# Mutating an antibody Fv against a Coriobacteriia helix-turn-helix protein

Target, a helix-turn-helix domain-containing protein from Coriobacteriia (possibly a single domain of it): MATLVAKARQSSLKTQEDFAAMMGTTATTLCKWENNPDEWFTPIKLKKYYEAVGADGKQYLKDYVSSFFE

Starting Fv: VH: DVQLVESGGGLVQPGGSRKLSCAASGFTFSNYGMHWVRQAPEMGLEWVAYISYDGSKKYYGDTVKGRFTISRDNPKNTLFLQMTSLRSEDTAMYYCARDLIEFDFYARSMDYWGQGTSVTVSS VL: NIMLTQSPSSLAVSAGERVTMSCKSTQSFSSPLLQLLLLAWYQQKPGQSPKLLIYWAELRYSGVPDRFTGSGSGTDFTLTINSVQPEDLAVYYCHQGAGIQTFGGGTKLEIK

The predicted pose of the binder on its target:
Amino acid sequence: MATLVAKARQSSLKTQEDFAAMMGTTATTLCKWENNPDEWFTPIKLKKYYEAVGADGKQYLKDYVSSFFE
Amino acid sequence: DVQLVESGGGLVQPGGSRKLSCAASGFTFSNYGMHWVRQAPEMGLEWVAYISYDGSKKYYGDTVKGRFTISRDNPKNTLFLQMTSLRSEDTAMYYCARDLIEFDFYARSMDYWGQGTSVTVSS
Amino acid sequence: NIMLTQSPSSLAVSAGERVTMSCKSTQSFSSPLLQLLLLAWYQQKPGQSPKLLIYWAELRYSGVPDRFTGSGSGTDFTLTINSVQPEDLAVYYCHQGAGIQTFGGGTKLEIK
Repeated sequence: MATLVAKARQSSLKTQEDFAAMMGTTATTLCKWENNPDEWFTPIKLKKYYEAVGADGKQYLKDYVSSFFE
Repeated sequence: DVQLVESGGGLVQPGGSRKLSCAASGFTFSNYGMHWVRQAPEMGLEWVAYISYDGSKKYYGDTVKGRFTISRDNPKNTLFLQMTSLRSEDTAMYYCARDLIEFDFYARSMDYWGQGTSVTVSS
Repeated sequence: NIMLTQSPSSLAVSAGERVTMSCKSTQSFSSPLLQLLLLAWYQQKPGQSPKLLIYWAELRYSGVPDRFTGSGSGTDFTLTINSVQPEDLAVYYCHQGAGIQTFGGGTKLEIK
């Protein structure tokens, strides 16, 4: 079951490999981040995801951030 | 260019009412949440109110809750603050400010601010 | 309500010096990311409206010089100006956006 952060990327049809290249890391490391975003994401990573995804992906990221306040 | 222009300030008696307006231009107003922030003379900033991009969510600071109402008219690109039961401690410069990111994405940082409109509550 | 305490309340430095100012919140969240997403820094020059400098505790807003950096850990947040310029004369406010939003009391920076 994919996290909201992973769903945001998946909705853009971009692979973990594509995002890993953008982030200067490996697909294995990016997979680790997406599986536990509360532990591994930083504001800069979240911003880069937000900028790289379309409207559906942005909605997934909004849902992820909003979940901390509900 | 993004612009926010507040109006409607002035002198008002205690217990009175005043409605402030903020005219927005240079961006798609209906996509952004909006804030009112005030600053009493020689004092710091105090957040007053927030309204979501579509007007469905409204939040108020404790000092104004029950007395002030934030609203928006998206077709007219205008934000409002209806103030009632005004007190001397409401004397301040009132700024409108735009939320940084569209559609309630959580940032709640204010990237564009108006010049402010002054409200003085005095007898 | 989350309260923000800024220190020092004022300071004066020479141009070119490094300045660090503090913002501390009364509430800690379990998520490190969440704590960072709540916090912003504003600059208000004399006679002007506030301007956004830093959002999400550490991200520079568009057009903000790279001498400004924000950071935070737990409830402790810092704004640093690496080489202060004369135009940095201002009051600096931190702000948190959770629930009922609050500003810190401000740090006034003067340039000798």

Residues are numbered sequentially along each chain. Binder residues carry a VH or VL label, and all others belong to the target.

The site is largely helical and hydrophobic. One stretch runs from the loop residues Phe41 and Thr42 through Pro43, Ile44, Leu46 and Lys47 to Tyr50. Another, near the C terminus, includes Lys62, Tyr64, Val65, Ser66, Phe68 and Phe69. The starting Fv meets the site with CDR-L1, CDR-L2, CDR-L3 and CDR-H3.

All structures and binding effects here are computed, and none is measured. Each variant is built on the current lead and compared with it, beginning with the starting Fv.

## VL L59F

The binder with VL L59F is predicted to bind less avidly than the current lead. VL Leu59, in CDR-L2, rests against Pro43, Ile44 and Lys47. With phenylalanine there, no reliable pose emerges. A flat, rigid ring may fit this helical surface less well than a smaller, branched side chain. Leucine stays.

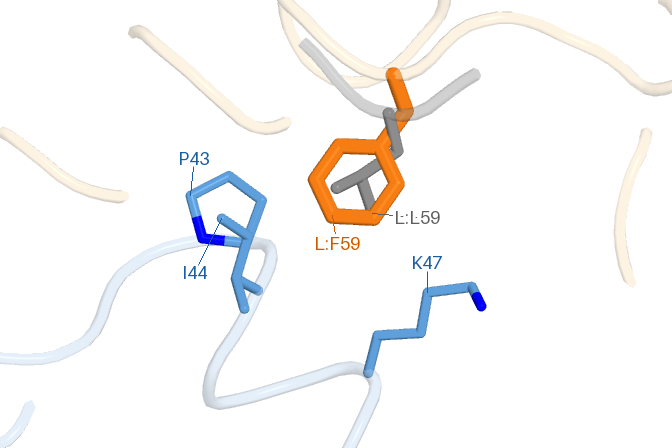
VL L59F beside Pro43, Ile44 and Lys47, with the old side chain in gray, the new one in orange and target residues in blue. Throughout, dashed lines are the polar contacts of just the one model drawn; the discussion ignores those that don't recur across predictions.

## VL L37A

Here is the call for VL L37A: predicted binding is down. VL Leu37, in CDR-L1, touches Leu46 and Val65, linking the two stretches of the site. The alanine variant cannot be placed on the target with confidence. A methyl group is probably too short to bridge these hydrophobic residues, and the mutation is dropped.

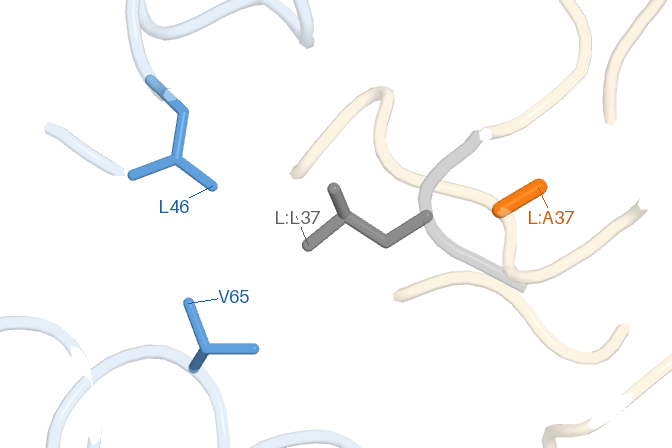
VL L37A with target Leu46 and Val65.

## VL W56Y

Variant VL W56Y gives a predicted loss of affinity. VL Trp56, in CDR-L2, lies against Pro43 and Leu46, and aromatic faces generally stack well on proline. Tyrosine is also aromatic, yet leaves the binding pose uncertain. The broader indole may be needed to cover both residues, and the lead keeps it.

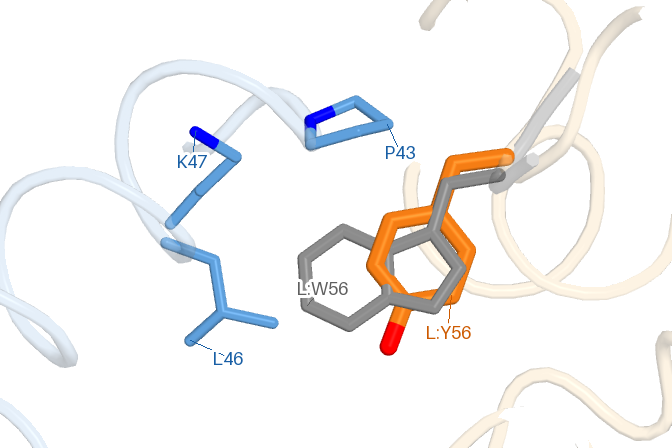
VL W56Y with target Pro43, Leu46 and Lys47.

## VL E58Y

With VL E58Y, the Fv is expected to bind less tightly than the current lead. VL Glu58, also in CDR-L2, touches Pro43. Tyrosine might seem a natural partner for proline, but the variant has no dependable pose. Added bulk or lost charge could be responsible, and the contacts do not say which. Glutamate is retained.

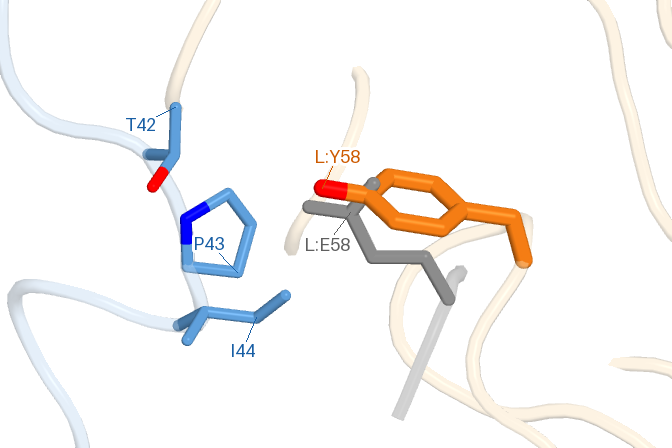
VL E58Y with target Thr42, Pro43 and Ile44.

## VL L37F

For VL L37F, the computed call is weaker binding. The leucine between Leu46 and Val65 now gives way to a larger hydrophobe, and the model again fails to settle on a pose. Since alanine also loses, the position seems to need a particular fit that extra bulk does not supply. The lead is unchanged.

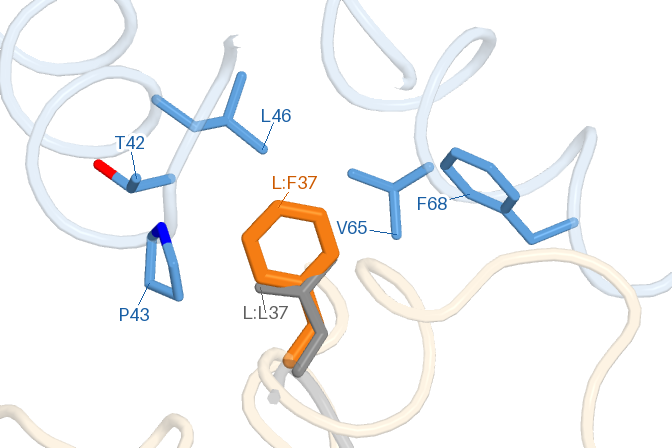
VL L37F with target Thr42, Pro43, Leu46, Val65 and Phe68.

## VH F105K/VL Y55I

Variant VH F105K/VL Y55I shows a drop in predicted affinity. VH Phe105, in CDR-H3, lies on Leu61, Lys62 and Val65, while the framework residue VL Tyr55 only grazes Lys47. No trustworthy pose results. A positive charge beside Lys62 could be unfavorable, but the framework change could matter just as much. Neither is kept.

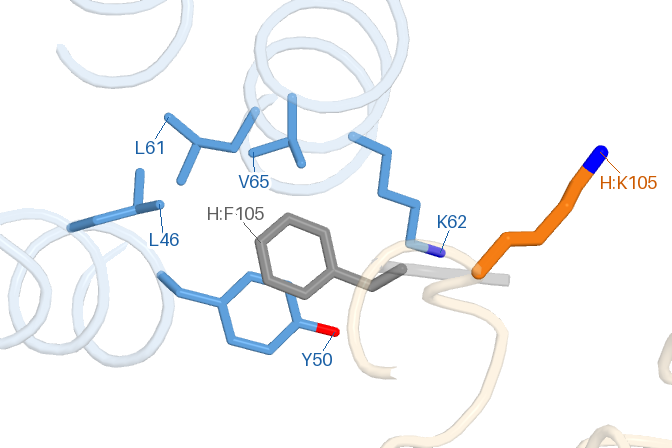
VH F105K, with the variant laid onto the earlier design's pose, beside target Leu46, Tyr50, Leu61, Lys62 and Val65.

## VH F105D

The binder with VH F105D is expected to bind about as avidly as the current lead. The phenylalanine's contacts with Leu61, Lys62 and Val65 disappear, and the aspartate makes no lasting contact of its own. Meanwhile, VH Glu102 gains a backbone hydrogen bond to Lys62, which may offset the lost packing. The ring is therefore dispensable in this setting, but with no gain the lead stays as it is.

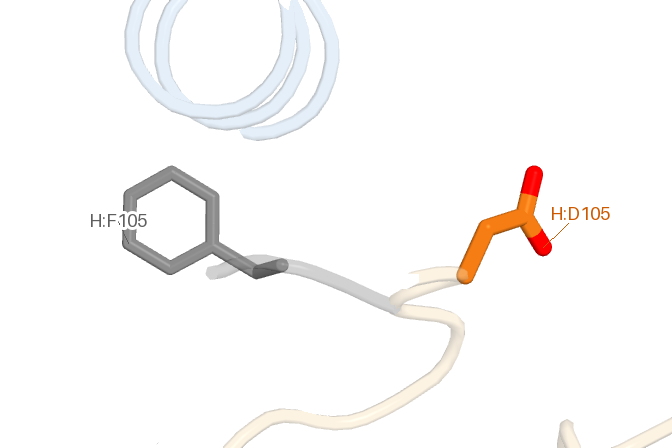
VH F105D, with the old binder laid onto the new pose and no target residue close enough to draw.

## VL L33M/L36A

The call for VL L33M/L36A is that predicted binding is essentially flat. In CDR-L1, VL Leu33 covers Phe41, Thr42, Pro43 and Tyr64, whereas methionine keeps only Thr42. VL Leu36 sits on Pro43, which alanine merely brushes.

Other residues appear to take up the slack: VL Leu34 reaches Tyr64, VL Leu37 reaches Pro43, and VH Tyr106 picks up Glu70. This leucine-rich loop can evidently redistribute some of its packing. The pair is not carried forward.

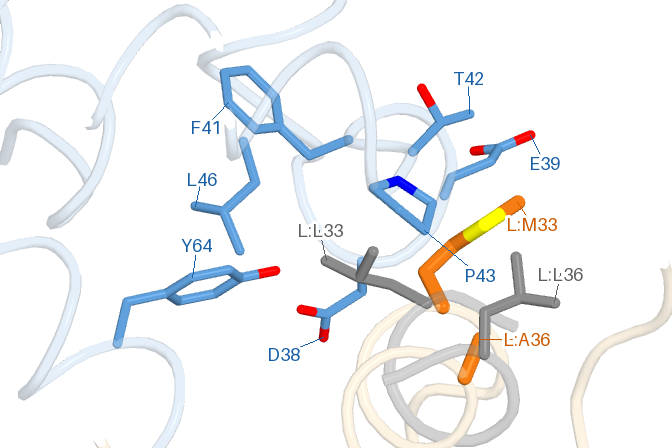
VL L33M/L36A with target Asp38, Glu39, Phe41, Thr42, Pro43, Leu46 and Tyr64.

## VL L37I

Variant VL L37I brings a large predicted loss of affinity. Isoleucine matches leucine in size and hydrophobicity, but branches nearer the backbone. The packing on Leu46 and Val65 gives way to an unresolved pose. With smaller, larger and isomeric replacements all losing, leucine's exact shape seems to matter, either for the target or for the conformation of CDR-L1. VL Leu37 remains.

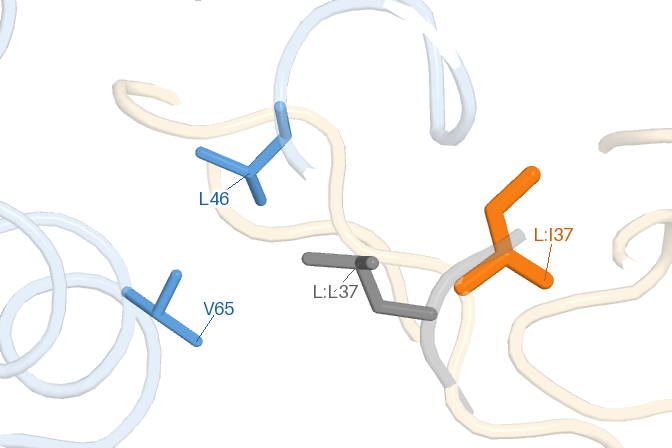
VL L37I, with the variant laid onto the earlier design's pose, beside target Leu46 and Val65.

## VH F105M/VL W56L

With VH F105M/VL W56L, the Fv is predicted to bind far less avidly than the current lead. Two rings become aliphatic side chains: VH Phe105 on Leu61, Lys62 and Val65, and VL Trp56 on Pro43 and Leu46. The complex is not modelled with confidence. The result agrees with VL W56Y in suggesting that the indole matters, although the two mutations cannot be separated. Both are discarded.

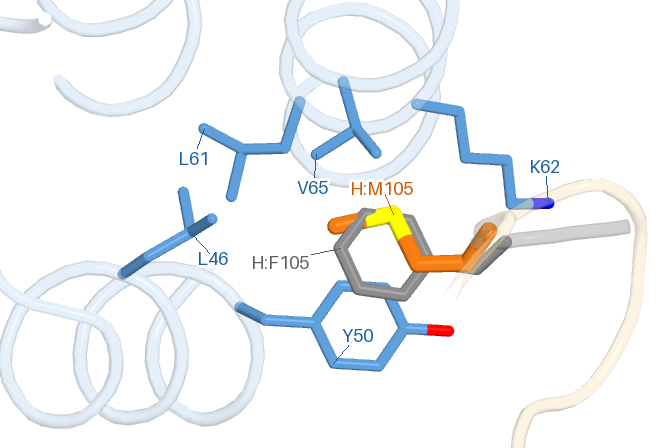
VH F105M with target Leu46, Tyr50, Leu61, Lys62 and Val65.

## VH F103G

Here is the call for VH F103G: predicted binding is sharply up. VH Phe103, in CDR-H3, makes only glancing contact with Lys62, and so does the glycine, so contacts at this position do not explain the gain. Removing a poorly used ring and freeing the backbone may let the loop sit more comfortably. This variant becomes the current lead.

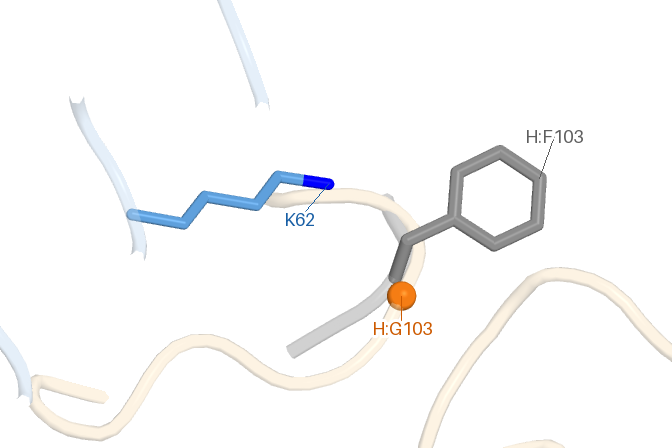
VH F103G with target Lys62.

## VH Y106F/VL L33I

Variant VH Y106F/VL L33I has much lower predicted affinity than the current lead. In CDR-H3, VH Phe106 lies on Phe69 just as the tyrosine does. VL Ile33 keeps Phe41 and Thr42 but gives up the leucine's contacts with Pro43 and Tyr64.

That lost packing is a tempting explanation, but VL L33M/L36A sheds it too without a net cost. Isoleucine's branching might hinder compensation, or the missing tyrosine hydroxyl might matter. The cause is unresolved, and neither mutation is adopted.

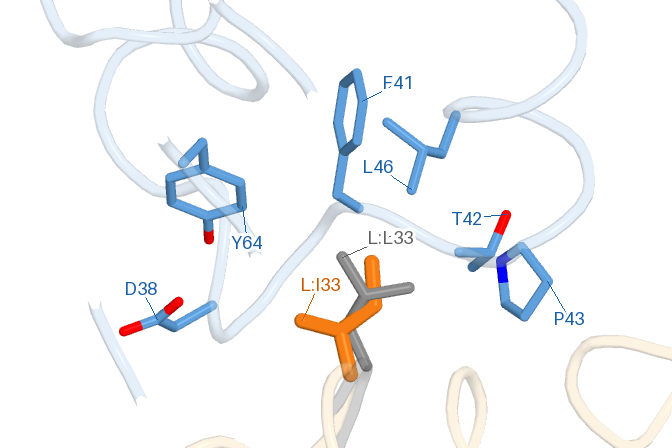
VL L33I with target Asp38, Phe41, Thr42, Pro43, Leu46 and Tyr64.

## VH Y106R/VL G99N

The binder with VH Y106R/VL G99N is predicted to bind far more avidly than the current lead. VH Arg106 keeps the tyrosine's contact with Phe69 and adds Ser66. Arginine plausibly suits this spot because it can lie along an aromatic ring while presenting a polar tip.

In CDR-L3, neither VL Gly99 nor VL Asn99 touches the target consistently, though asparagine could influence the loop's shape. VL Leu33 also loses its contact with Tyr64. The gain belongs to the pair, and both mutations join VH F103G in the current lead.

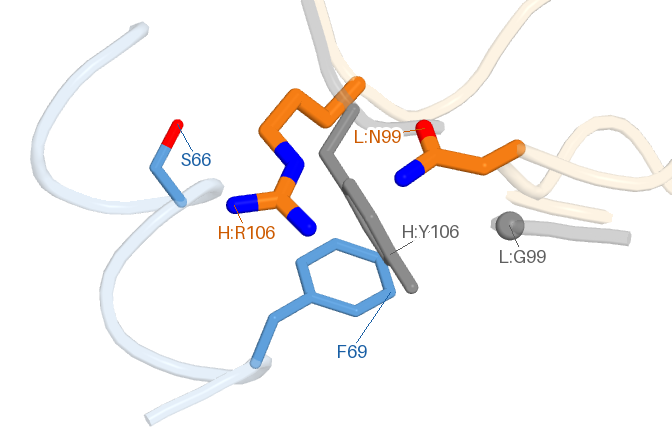
VH Y106R/VL G99N with target Ser66 and Phe69.

## VH F105Y

For VH F105Y, the computed call is a steep fall in binding. VH Phe105 now rests on Lys62 and Val65, and tyrosine touches the same residues, so the contacts leave the loss unexplained. One possibility is that the hydroxyl is costly to accommodate when the ring stays on this surface, whereas the aspartate tried in the starting Fv sits clear of it. Phenylalanine stays.

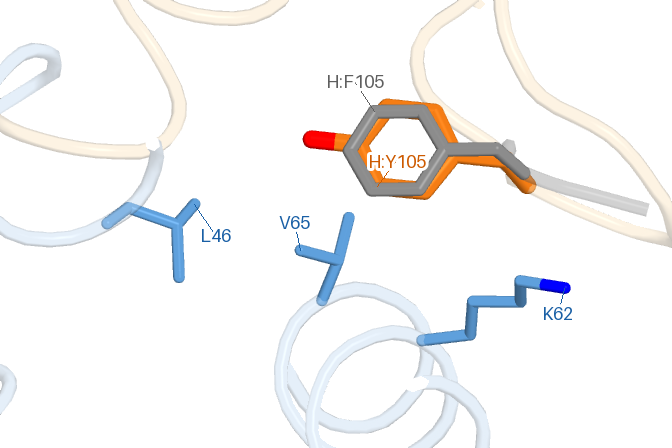
VH F105Y with target Leu46, Lys62 and Val65.

## VH G103W

Variant VH G103W gives a predicted affinity loss. Where glycine only skims Lys62, tryptophan spreads over Leu46, Lys47, Tyr50, Leu61, Lys62 and Val65, and the pose shifts. VH Asp104 gains a salt bridge with Lys62, VH Phe105 reaches Ser66, and VH Arg108 meets Phe69.

In exchange, the backbone hydrogen bond from VH Glu102 to Lys62 disappears, VH Phe105 leaves Lys62, and VH Arg106 leaves Ser66. The new contacts apparently do not repay the rearrangement. Glycine, favored over both aromatic residues tried here, is kept.

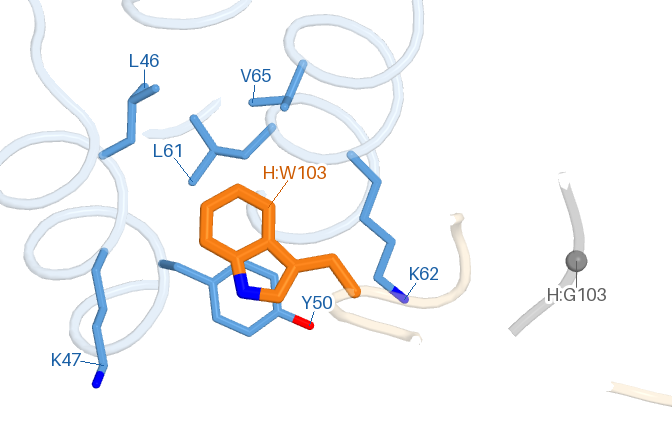
VH G103W, with the old binder laid onto the new pose, beside target Leu46, Lys47, Tyr50, Leu61, Lys62 and Val65.

## VH F103G/VH Y106R/VL G99N

The best design overall carries these three mutations. It is predicted to bind far better than the starting Fv, and its interface is modelled with confidence.

Final Fv: VH: DVQLVESGGGLVQPGGSRKLSCAASGFTFSNYGMHWVRQAPEMGLEWVAYISYDGSKKYYGDTVKGRFTISRDNPKNTLFLQMTSLRSEDTAMYYCARDLIEGDFRARSMDYWGQGTSVTVSS VL: NIMLTQSPSSLAVSAGERVTMSCKSTQSFSSPLLQLLLLAWYQQKPGQSPKLLIYWAELRYSGVPDRFTGSGSGTDFTLTINSVQPEDLAVYYCHQGANIQTFGGGTKLEIK

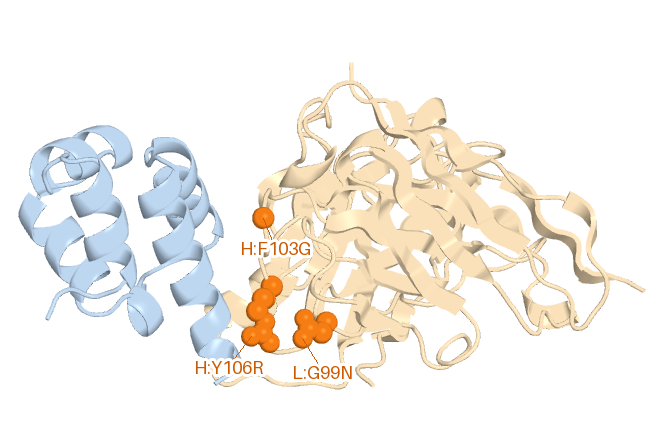
The whole final complex, with the target in pale blue, the binder in pale orange and side chains that differ from the start as orange spheres.

## What this target wants from a binder

The predictions favor close-fitting hydrophobic cover from VL. VL Leu37 bridges Leu46 and Val65, with leucine preferred to every replacement tried. Around Pro43, the preferred residues are the broad ring of VL Trp56, along with VL Glu58 and VL Leu59, the last also reaching Ile44 and Lys47. VL Leu33, Leu34 and Leu36 extend the cover from Phe41 to Phe68 and Phe69, with some room for repacking.

In CDR-H3, they favor glycine at VH 103 and an unmodified phenyl ring at VH 105 on Lys62 and Val65, although aspartate there breaks even in the starting Fv. Arginine at VH 106, against Ser66 and Phe69, is favored in combination with VL Asn99. VH Ile101 on Tyr50 and the VH Glu102 backbone hydrogen bond to Lys62 complete this side.

The models argue against bulky rings at VH 103, tyrosine at VH 105, and new aromatics at VL 37, 58 or 59. On this target, a conservative swap can be costly, and additional contacts do not guarantee stronger predicted binding.